Editing a nanobody against a bacterial hydrogenase maturation protease

A proline set within a helix is the landmark of this site on a bacterial hydrogenase maturation protease. Its ring lies among aliphatic and small polar side chains, with strands and loops bordering the helical surface. All structures and outcomes here come from computation, not measurement.

The target sequence: MSDSDVRPIVIGLGNPILTDDAIGWRVADVVRNALAPDLQVDIVQVCLGGLSLAEMLVDYHRAIIIDAIMTRDGQPGTVYHLHLTDLPGTLNSASAHDTNLTTALNALRRLGAVVPADGAIEFVAIEAQDVLTFSETCTPAVEASIPSAANTVLRLLGGDSSAS

The starting nanobody: QVQLVESGGGLVQPGGSLRLSCAASGFTLSDHLMSWVRQAPGEGFEWVSSINVNGITFDGDSAKGRFTTSRDDAKNTLYLQMSNLQPEDTGVYYCATEDEPGPNQPQISWGQGTQVTVSS

Folding the sequences together gives this model.
Amino acid sequence: MSDSDVRPIVIGLGNPILTDDAIGWRVADVVRNALAPDLQVDIVQVCLGGLSLAEMLVDYHRAIIIDAIMTRDGQPGTVYHLHLTDLPGTLNSASAHDTNLTTALNALRRLGAVVPADGAIEFVAIEAQDVLTFSETCTPAVEASIPSAANTVLRLLGGDSSAS
Amino acid sequence: QVQLVESGGGLVQPGGSLRLSCAASGFTLSDHLMSWVRQAPGEGFEWVSSINVNGITFDGDSAKGRFTTSRDDAKNTLYLQMSNLQPEDTGVYYCATEDEPGPNQPQISWGQGTQVTVSS
């Protein structure tokens, strides 16, 4: 395990066989392959939520979570950049995979675990069209979003050493 | 207005090479994330490769090791160099850009596409 004191974690959430619910995994793979070999980043893909997801953030100071989202009025393929603190008030619905994440993080903090501050937990969320059909291929609009979503993650990672 | 025109497609034998071009007008190509996407007959879209404003390329699984995306800023043109082409690479190839990076709305501009056919 490399020096985790300064490295962020990137988490691709989803289920790779449920059409657009695979988007977090797909984008995480693209990011992994595009990173410079010497960049200190942990990248994982999981189909988890709640406490299990929160436990993955223990001892990190920053996290980027890539996930599918469905909103009432969203256009499939739209890429959002949000903080954890933005989710309840920004979108008409939350991702099923990040339900109870705030509650789980607070429970871990009460137990003395070190997790990132809520403002240091960011989402790159992609508006999905279909997360229920059995398919290994995303819908066309979501497929088209992969490079934009991956580029968004890379921009966030490329700025992690800046003084801003 | 943004306009993208793909060219360079054609019929090739398996193992052959092609270079696709995408001429951009109405915007500066190097200020945007640029992508190649393809659609095989009877199948969905597949993302092929992209290049961002910093010149970093991202490759889809099918393109890795065989296709190279590049751009010529003086000509405002995007390229896809394809090598070792196989029948599975047959399809219509599109170049695409987004109007602005960010969380607002995707504003994807597409060209009309160029046909690549790899004889089997």
């Amino acid at each position: 395990m490399s020096d985790s004191d300064v490295r962020p974690i990137v988490i691709g959430l989803g289920n790779p066989i449920l059409t657009d619910d695979a988007i977090g995994w797909r984008v995480a793979d693209v990011v992994r392959n595009a990173l410079a070999p010497d960049l200190q980043v942990d990248i994982v893909q999981v189909c988890l939520g709640g406490l299990s997801l929160a436990e993955m953030l223990v001892d990190y100071h920053r996290a980027i979570i890539i996930d599918a989202i469905m909103t009432r009025d969203g256009q499939p393929g739209t890429v959002y950049h949000l903080h954890l603190t933005d989710l309840p008030g920004t979108l008409n619905s939350a991702s099923a995979h990040d339900t109870n994440l705030t509650t789980a993080l607070n429970a871990l903090r009460r137990l003395g675990a070190v997790v990132p501050a809520d403002g240091a937990i960011e989402f790159v969320a992609i508006e999905a069209q279909d997360v229920l059909t059995f398919s290994e291929t995303c819908t066309p609009a979501v497929e088209a979003s992969i490079p934009s979503a991956a580029n968004t993650v890379l921009r966030l990672l490329g700025g992690d050493s800046s003084a801003s | 207005q943004v306009q993208l025109v793909e060219s360079g497609g054609g019929l090739v034998q398996p193992g052959g090479s092609l270079r696709l071009s995408c001429a951009a007008s109405g915007f500066t190509l190097s200020d945007h994330l640029m992508s190649w996407v393809r659609q095989a007959p009877g199948e969905g879209f597949e993302w092929v490769s992209s290049i961002n404003v910093n010149g970093i390329t991202f490759d889809g699984d099918s393109a890795k090791g065989r296709f190279t995306t590049s751009r010529d800023d003086a000509k405002n043109t995007l390229y896809l160099q394809m090598s070792n082409l196989q029948p599975e690479d047959t399809g219509v190839y599109y170049c695409a850009t987004e109007d602005e990076p960010g969380p607002n709305q995707p504003q994807i501009s597409w060209g009309q596409g160029t046909q690549v056919t790899v004889s089997s």

Numbering is sequential along each chain rather than by an antibody scheme. At the start, the binder's Leu33, in CDR1, rested against target Pro147, Ser148 and Asn151, and its framework Trp47 covered target Val30, Ile146 and Pro147. In CDR2, Asn52 hydrogen-bonded to target Asn151, while Phe58 lay across two helices. Each design was made from, and compared with, the best so far, called the parent sequence.

With phenylalanine 58 to histidine, in CDR2, predicted affinity fell. The phenyl ring had contacted target Val30, Ala34, Ala150, Asn151 and Leu154, and the histidine variant could not be placed reliably. An imidazole is probably too polar for this largely hydrocarbon patch.

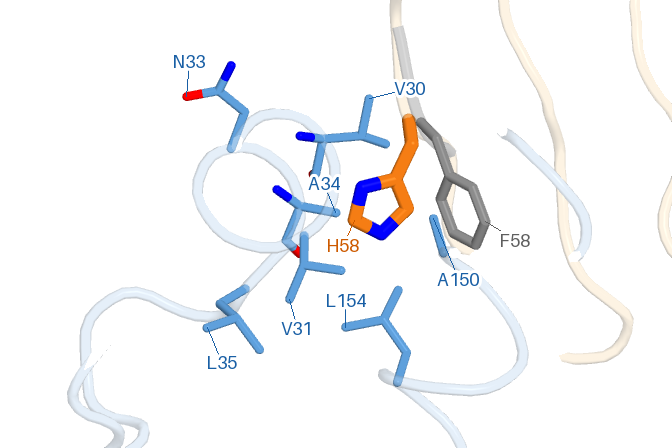
Phenylalanine 58 to histidine, laid onto the parent pose, with the old side chain gray, the new one orange and target residues, including Val30, Ala34 and Leu154, blue. The close-ups each come from a single predicted structure, whose polar contacts are dashed; the discussion ignores those that don't recur across predictions.

The phenylalanine 58 to glutamine variant was predicted to engage the target less strongly than the parent sequence. It had no dependable binding pose either. Burying an amide here would presumably cost its hydration while offering few hydrogen bonds in return.

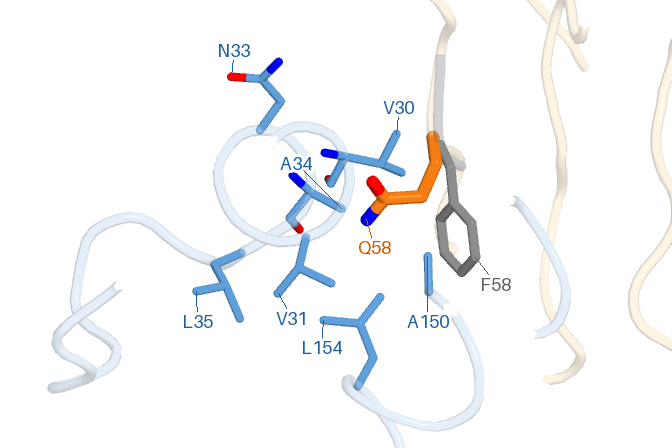
Phenylalanine 58 to glutamine, laid onto the parent pose near target Val30, Ala34 and Leu154.

Proline 103 to tryptophan, in CDR3, made the binder more potent in the model, and the edit was kept. Neither residue held a consistent contact with the target at this stage, so the contacts do not explain the gain. Removing a proline may have changed the shapes available to the loop.

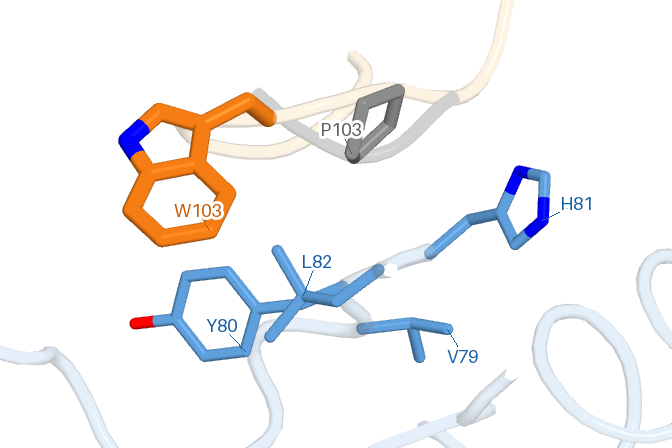
Proline 103 to tryptophan, with target Val79, Tyr80, His81 and Leu82.

Taken together, isoleucine 56 to leucine in CDR2 and asparagine 104 to glycine in CDR3 were predicted to favor binding, and both were carried forward. Ile56 had only grazed target Ala34, whereas Leu56 settled against target Asp160. Binder position 104 brushed target Thr78 before and after. Elsewhere, binder Leu33 picked up packing against target Ser148, and new hydrogen bonds joined the binder's Trp47 backbone to target Glu143 and its Asn52 to the backbone of target Asp160. Leucine's different branching may have seated CDR2 better, but neither edit can be credited alone.

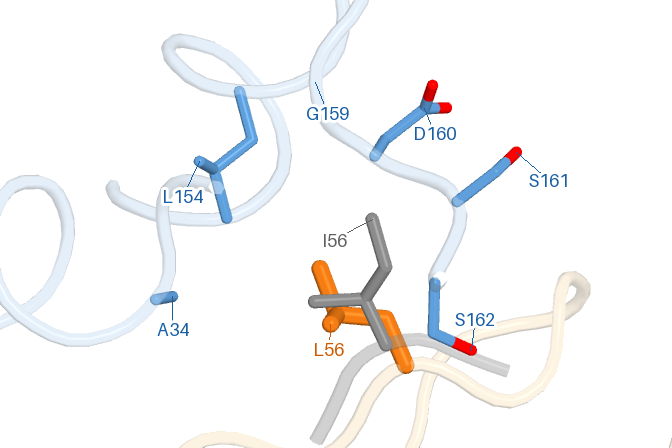
Isoleucine 56 to leucine, with target Ala34, Leu154 and Asp160.

Under leucine 33 to arginine, in CDR1, computed binding was far worse. Leucine had fitted against target Pro147, Ser148 and Asn151, and with arginine no convincing complex emerged. A long, charged side chain probably finds neither room nor enough water against this helix.

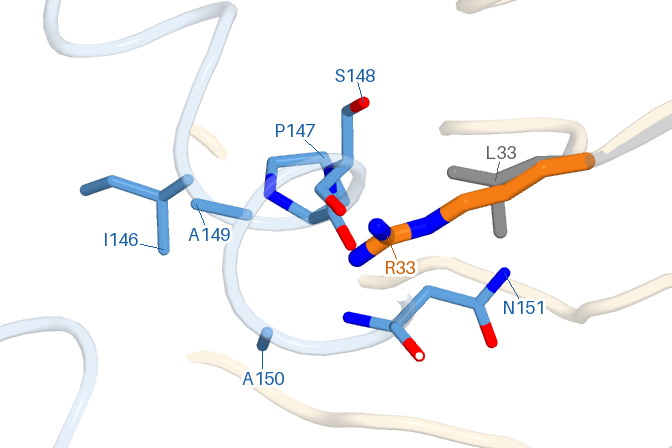
Leucine 33 to arginine, laid onto the parent pose beside target Pro147, Ser148 and Asn151.

Changing leucine 33 to glutamate, along with proline 101 to tyrosine in CDR3, hurt predicted binding severely. In the parent sequence, Leu33 had sat on the target helix while Pro101 just reached target Ser148, and the variant had no trustworthy pose. Given the arginine result, position 33 seems to reject either charge, although the tyrosine may have contributed.

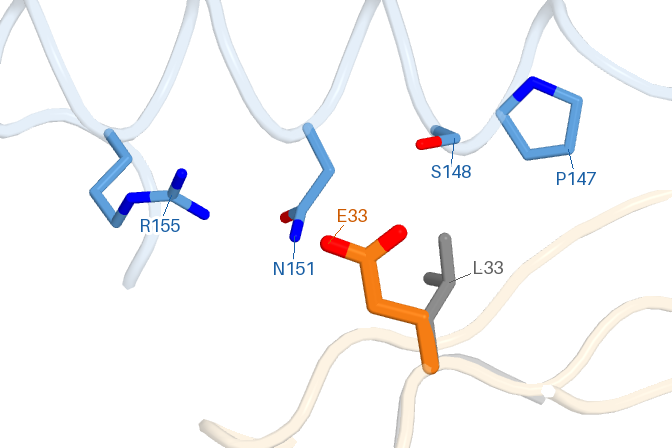
Leucine 33 to glutamate, laid onto the parent pose near target Pro147, Ser148, Asn151 and Arg155.

With asparagine 54 to leucine, in CDR2, expected affinity decreased. The asparagine had hydrogen-bonded to both the backbone and the side chain of target Asp160 and leaned on Ser161 beside it. Leucine, similar in size but unable to make those bonds, found no lasting contact. The binder shifted, and although its Leu56 gained target Leu154, its Leu33 left target Pro147 and Ser148, and its Trp47 lost the bond to target Glu143. The amide therefore seems to help hold the whole interface in register.

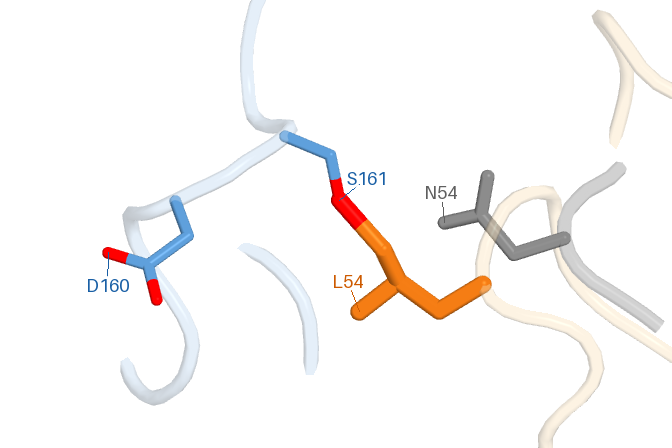
Asparagine 54 to leucine, with target Asp160 and Ser161.

The glycine 102 to glutamate variant, edited in CDR3, was modelled as binding about as strongly as the parent sequence, which was retained. Glycine had skimmed target Val79, and glutamate made no persistent contact. The added charge probably stayed in solvent.

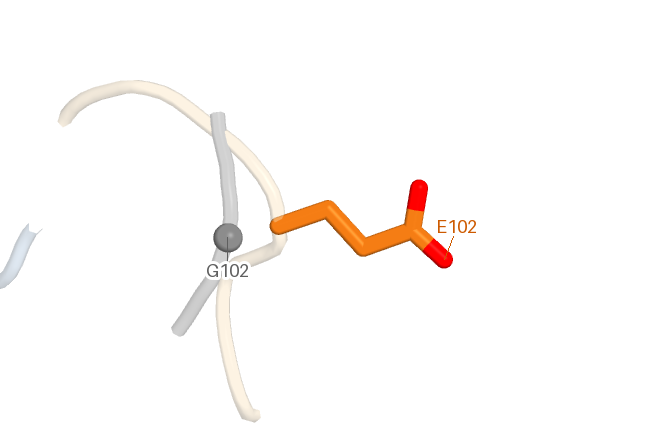
Glycine 102 to glutamate, with no target residue near enough to draw.

Phenylalanine 58 to leucine in CDR2, combined with glutamate 98 to threonine in CDR3, made the binder far more potent by prediction, and this design became the parent sequence. Binder Phe58 had by then been contacting target Val30, Pro147, Asn151 and Leu154, and leucine kept all but Leu154. Binder Glu98 had lightly touched target Ser148, and threonine extended that light contact to Ala144 and Pro147. Meanwhile, binder Leu33 lost its packing on target Asn151. These modest differences hardly explain so large a gain. Leucine may fit the nonpolar patch more easily, or threonine may spare the cost of partly burying a charge, but the edits were not tested separately.

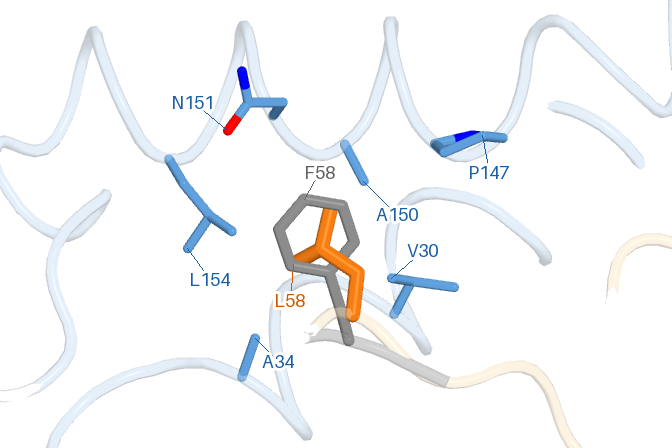
Phenylalanine 58 to leucine, with target Val30, Pro147, Asn151 and Leu154.

As a pair, glutamate 100 to leucine and proline 106 to valine, both in CDR3, appeared to disfavor binding in the model. Where the glutamate had only skirted target Ser148, leucine packed against both Ser148 and Val79. Binder position 106 had no stable contact in either form. The extra packing does not account for the decline, which may reflect the loss of proline's restraint on the loop.

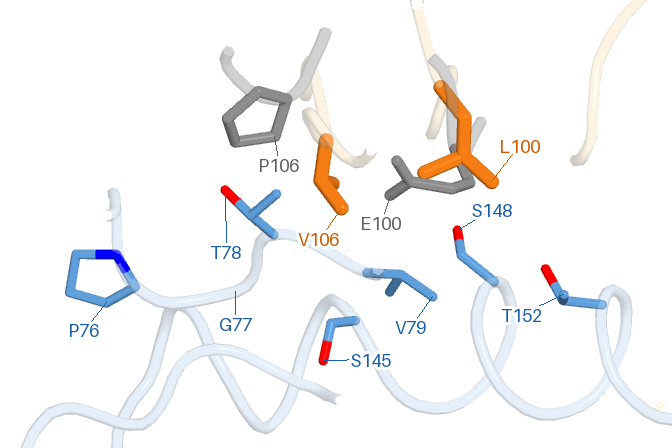
Glutamate 100 to leucine and proline 106 to valine, with target Thr78, Val79 and Ser148.

Under aspartate 99 to glutamate and proline 106 to valine, also in CDR3, predicted binding was worse. Binder position 99 kept its marginal contact with target Ser148, and position 106 still had no regular partner. The contacts offer no explanation, leaving an effect on loop shape as a possibility.

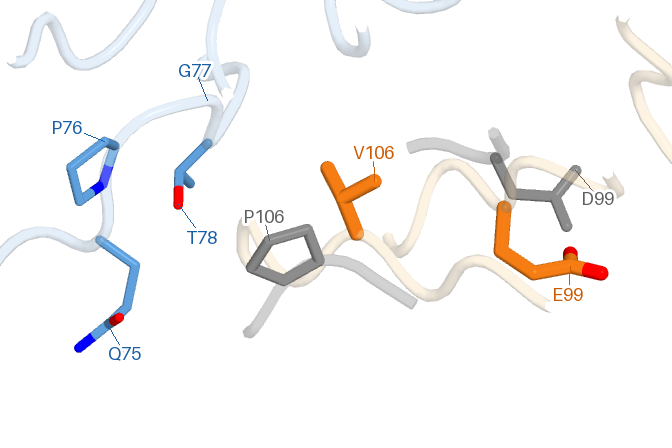
Aspartate 99 to glutamate and proline 106 to valine, with target Gln75 through Thr78.

Changing serine 35 to alanine in CDR1 and serine 50 to asparagine in CDR2 hurt computed binding greatly. Both serines had been just within reach of target Pro147, and the variant could not be positioned with confidence. Asparagine may have crowded the proline ring, or alanine may have removed a hydroxyl that supported the binding face.

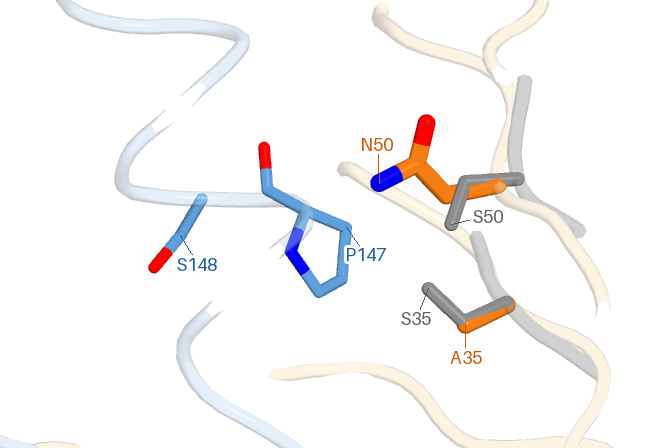
Serine 35 to alanine and serine 50 to asparagine, laid onto the parent pose by target Pro147 and Ser148.

With asparagine 54 to phenylalanine in CDR2 and glutamate 100 to valine in CDR3, predicted affinity dropped sharply. Phenylalanine gave up the hydrogen bonds to target Asp160 and formed nothing durable in their place. Its binder neighbors also let go of that loop, Asn52 losing the Asp160 backbone and Leu56 losing Asp160 and Ser161. New packing, of binder Val100 on target Val79 and Ser148 and of binder Leu33 on target Asn151, did not compensate. As with leucine at position 54, the missing amide is a likely cause, though here it was not isolated.

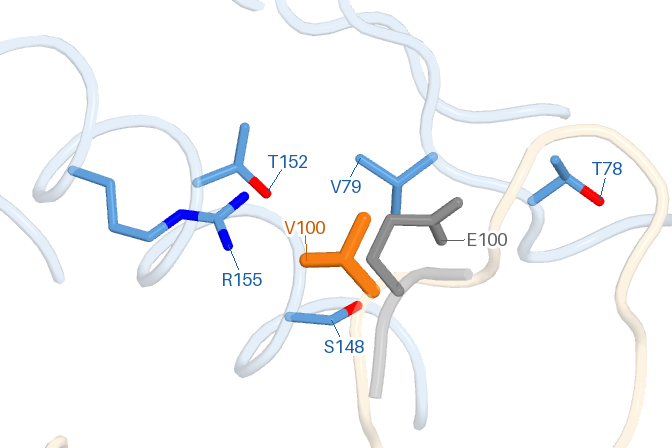
Glutamate 100 to valine, with target Thr78, Val79, Ser148 and Thr152.

Together, proline 101 to isoleucine and proline 106 to valine, in CDR3, were computed to disfavor binding. Neither position engaged the target consistently before or after, so any cause was probably indirect. Every design with Val106 fell behind the parent sequence, which casts suspicion on that edit, although it always had a companion.

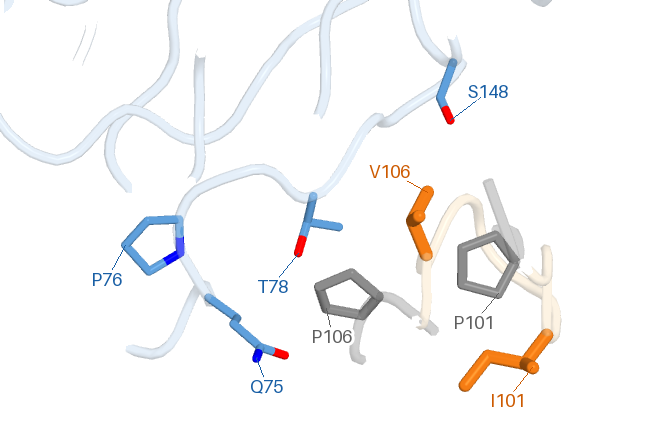
Proline 101 to isoleucine and proline 106 to valine, with target Gln75, Pro76, Thr78 and Ser148.

Under threonine 98 to arginine and proline 106 to glutamate, both in CDR3, modelled binding was far worse. Threonine had rested lightly by target Ala144, Pro147 and Ser148, while the proline had no firm contact. The variant yielded no credible pose. Arginine may be too bulky so close to the helix, and losing the proline may have added to the damage.

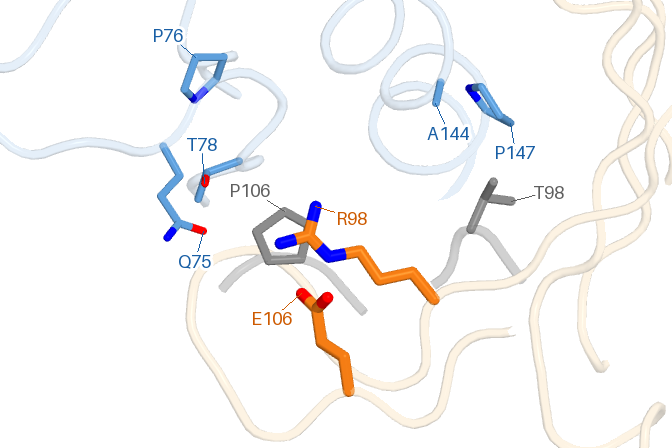
Threonine 98 to arginine and proline 106 to glutamate, laid onto the parent pose near target Gln75, Thr78, Ala144 and Pro147.

The best design overall combined isoleucine 56 to leucine, phenylalanine 58 to leucine, glutamate 98 to threonine, proline 103 to tryptophan and asparagine 104 to glycine. It was predicted to bind far better than the starting nanobody, with moderate confidence in the interface. In this complex, binder Trp103 lay against target Tyr80, a contact not established when the tryptophan was introduced.

Its sequence: QVQLVESGGGLVQPGGSLRLSCAASGFTLSDHLMSWVRQAPGEGFEWVSSINVNGLTLDGDSAKGRFTTSRDDAKNTLYLQMSNLQPEDTGVYYCATTDEPGWGQPQISWGQGTQVTVSS

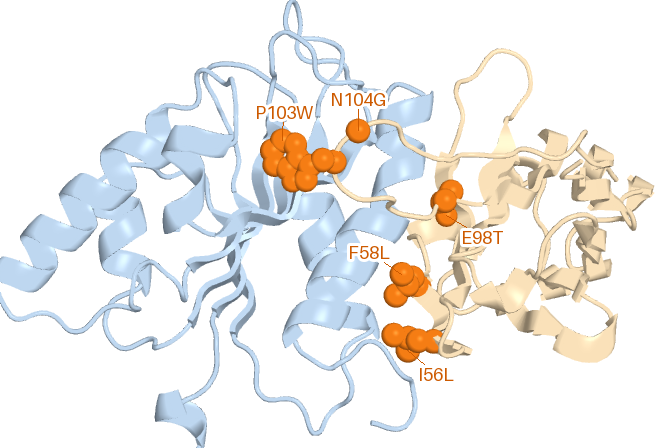
The final complex, with the target pale blue, the binder pale orange and the side chains that differ from the start as orange spheres.

The predictions favor a binder that surrounds target Pro147 with nonpolar side chains: leucine at 33, tryptophan at 47 and leucine at 58, the latter two also reaching target Val30. They favor asparagines at binder positions 52 and 54, which between them hydrogen-bond to target Asn151 and Asp160, with Leu56 lying along the target loop from Asp160 to Ser162. Small polar residues appear to suit binder positions 35, 50 and 98, and tryptophan suits 103.

The same predictions argue against charge at binder position 33, polar side chains at 58 and hydrophobic replacements at 54. On the less certain evidence of paired edits, they also discourage added bulk at 50 or 98 and the loss of Pro106, and they give no sign that extra hydrophobic packing at 100 pays off.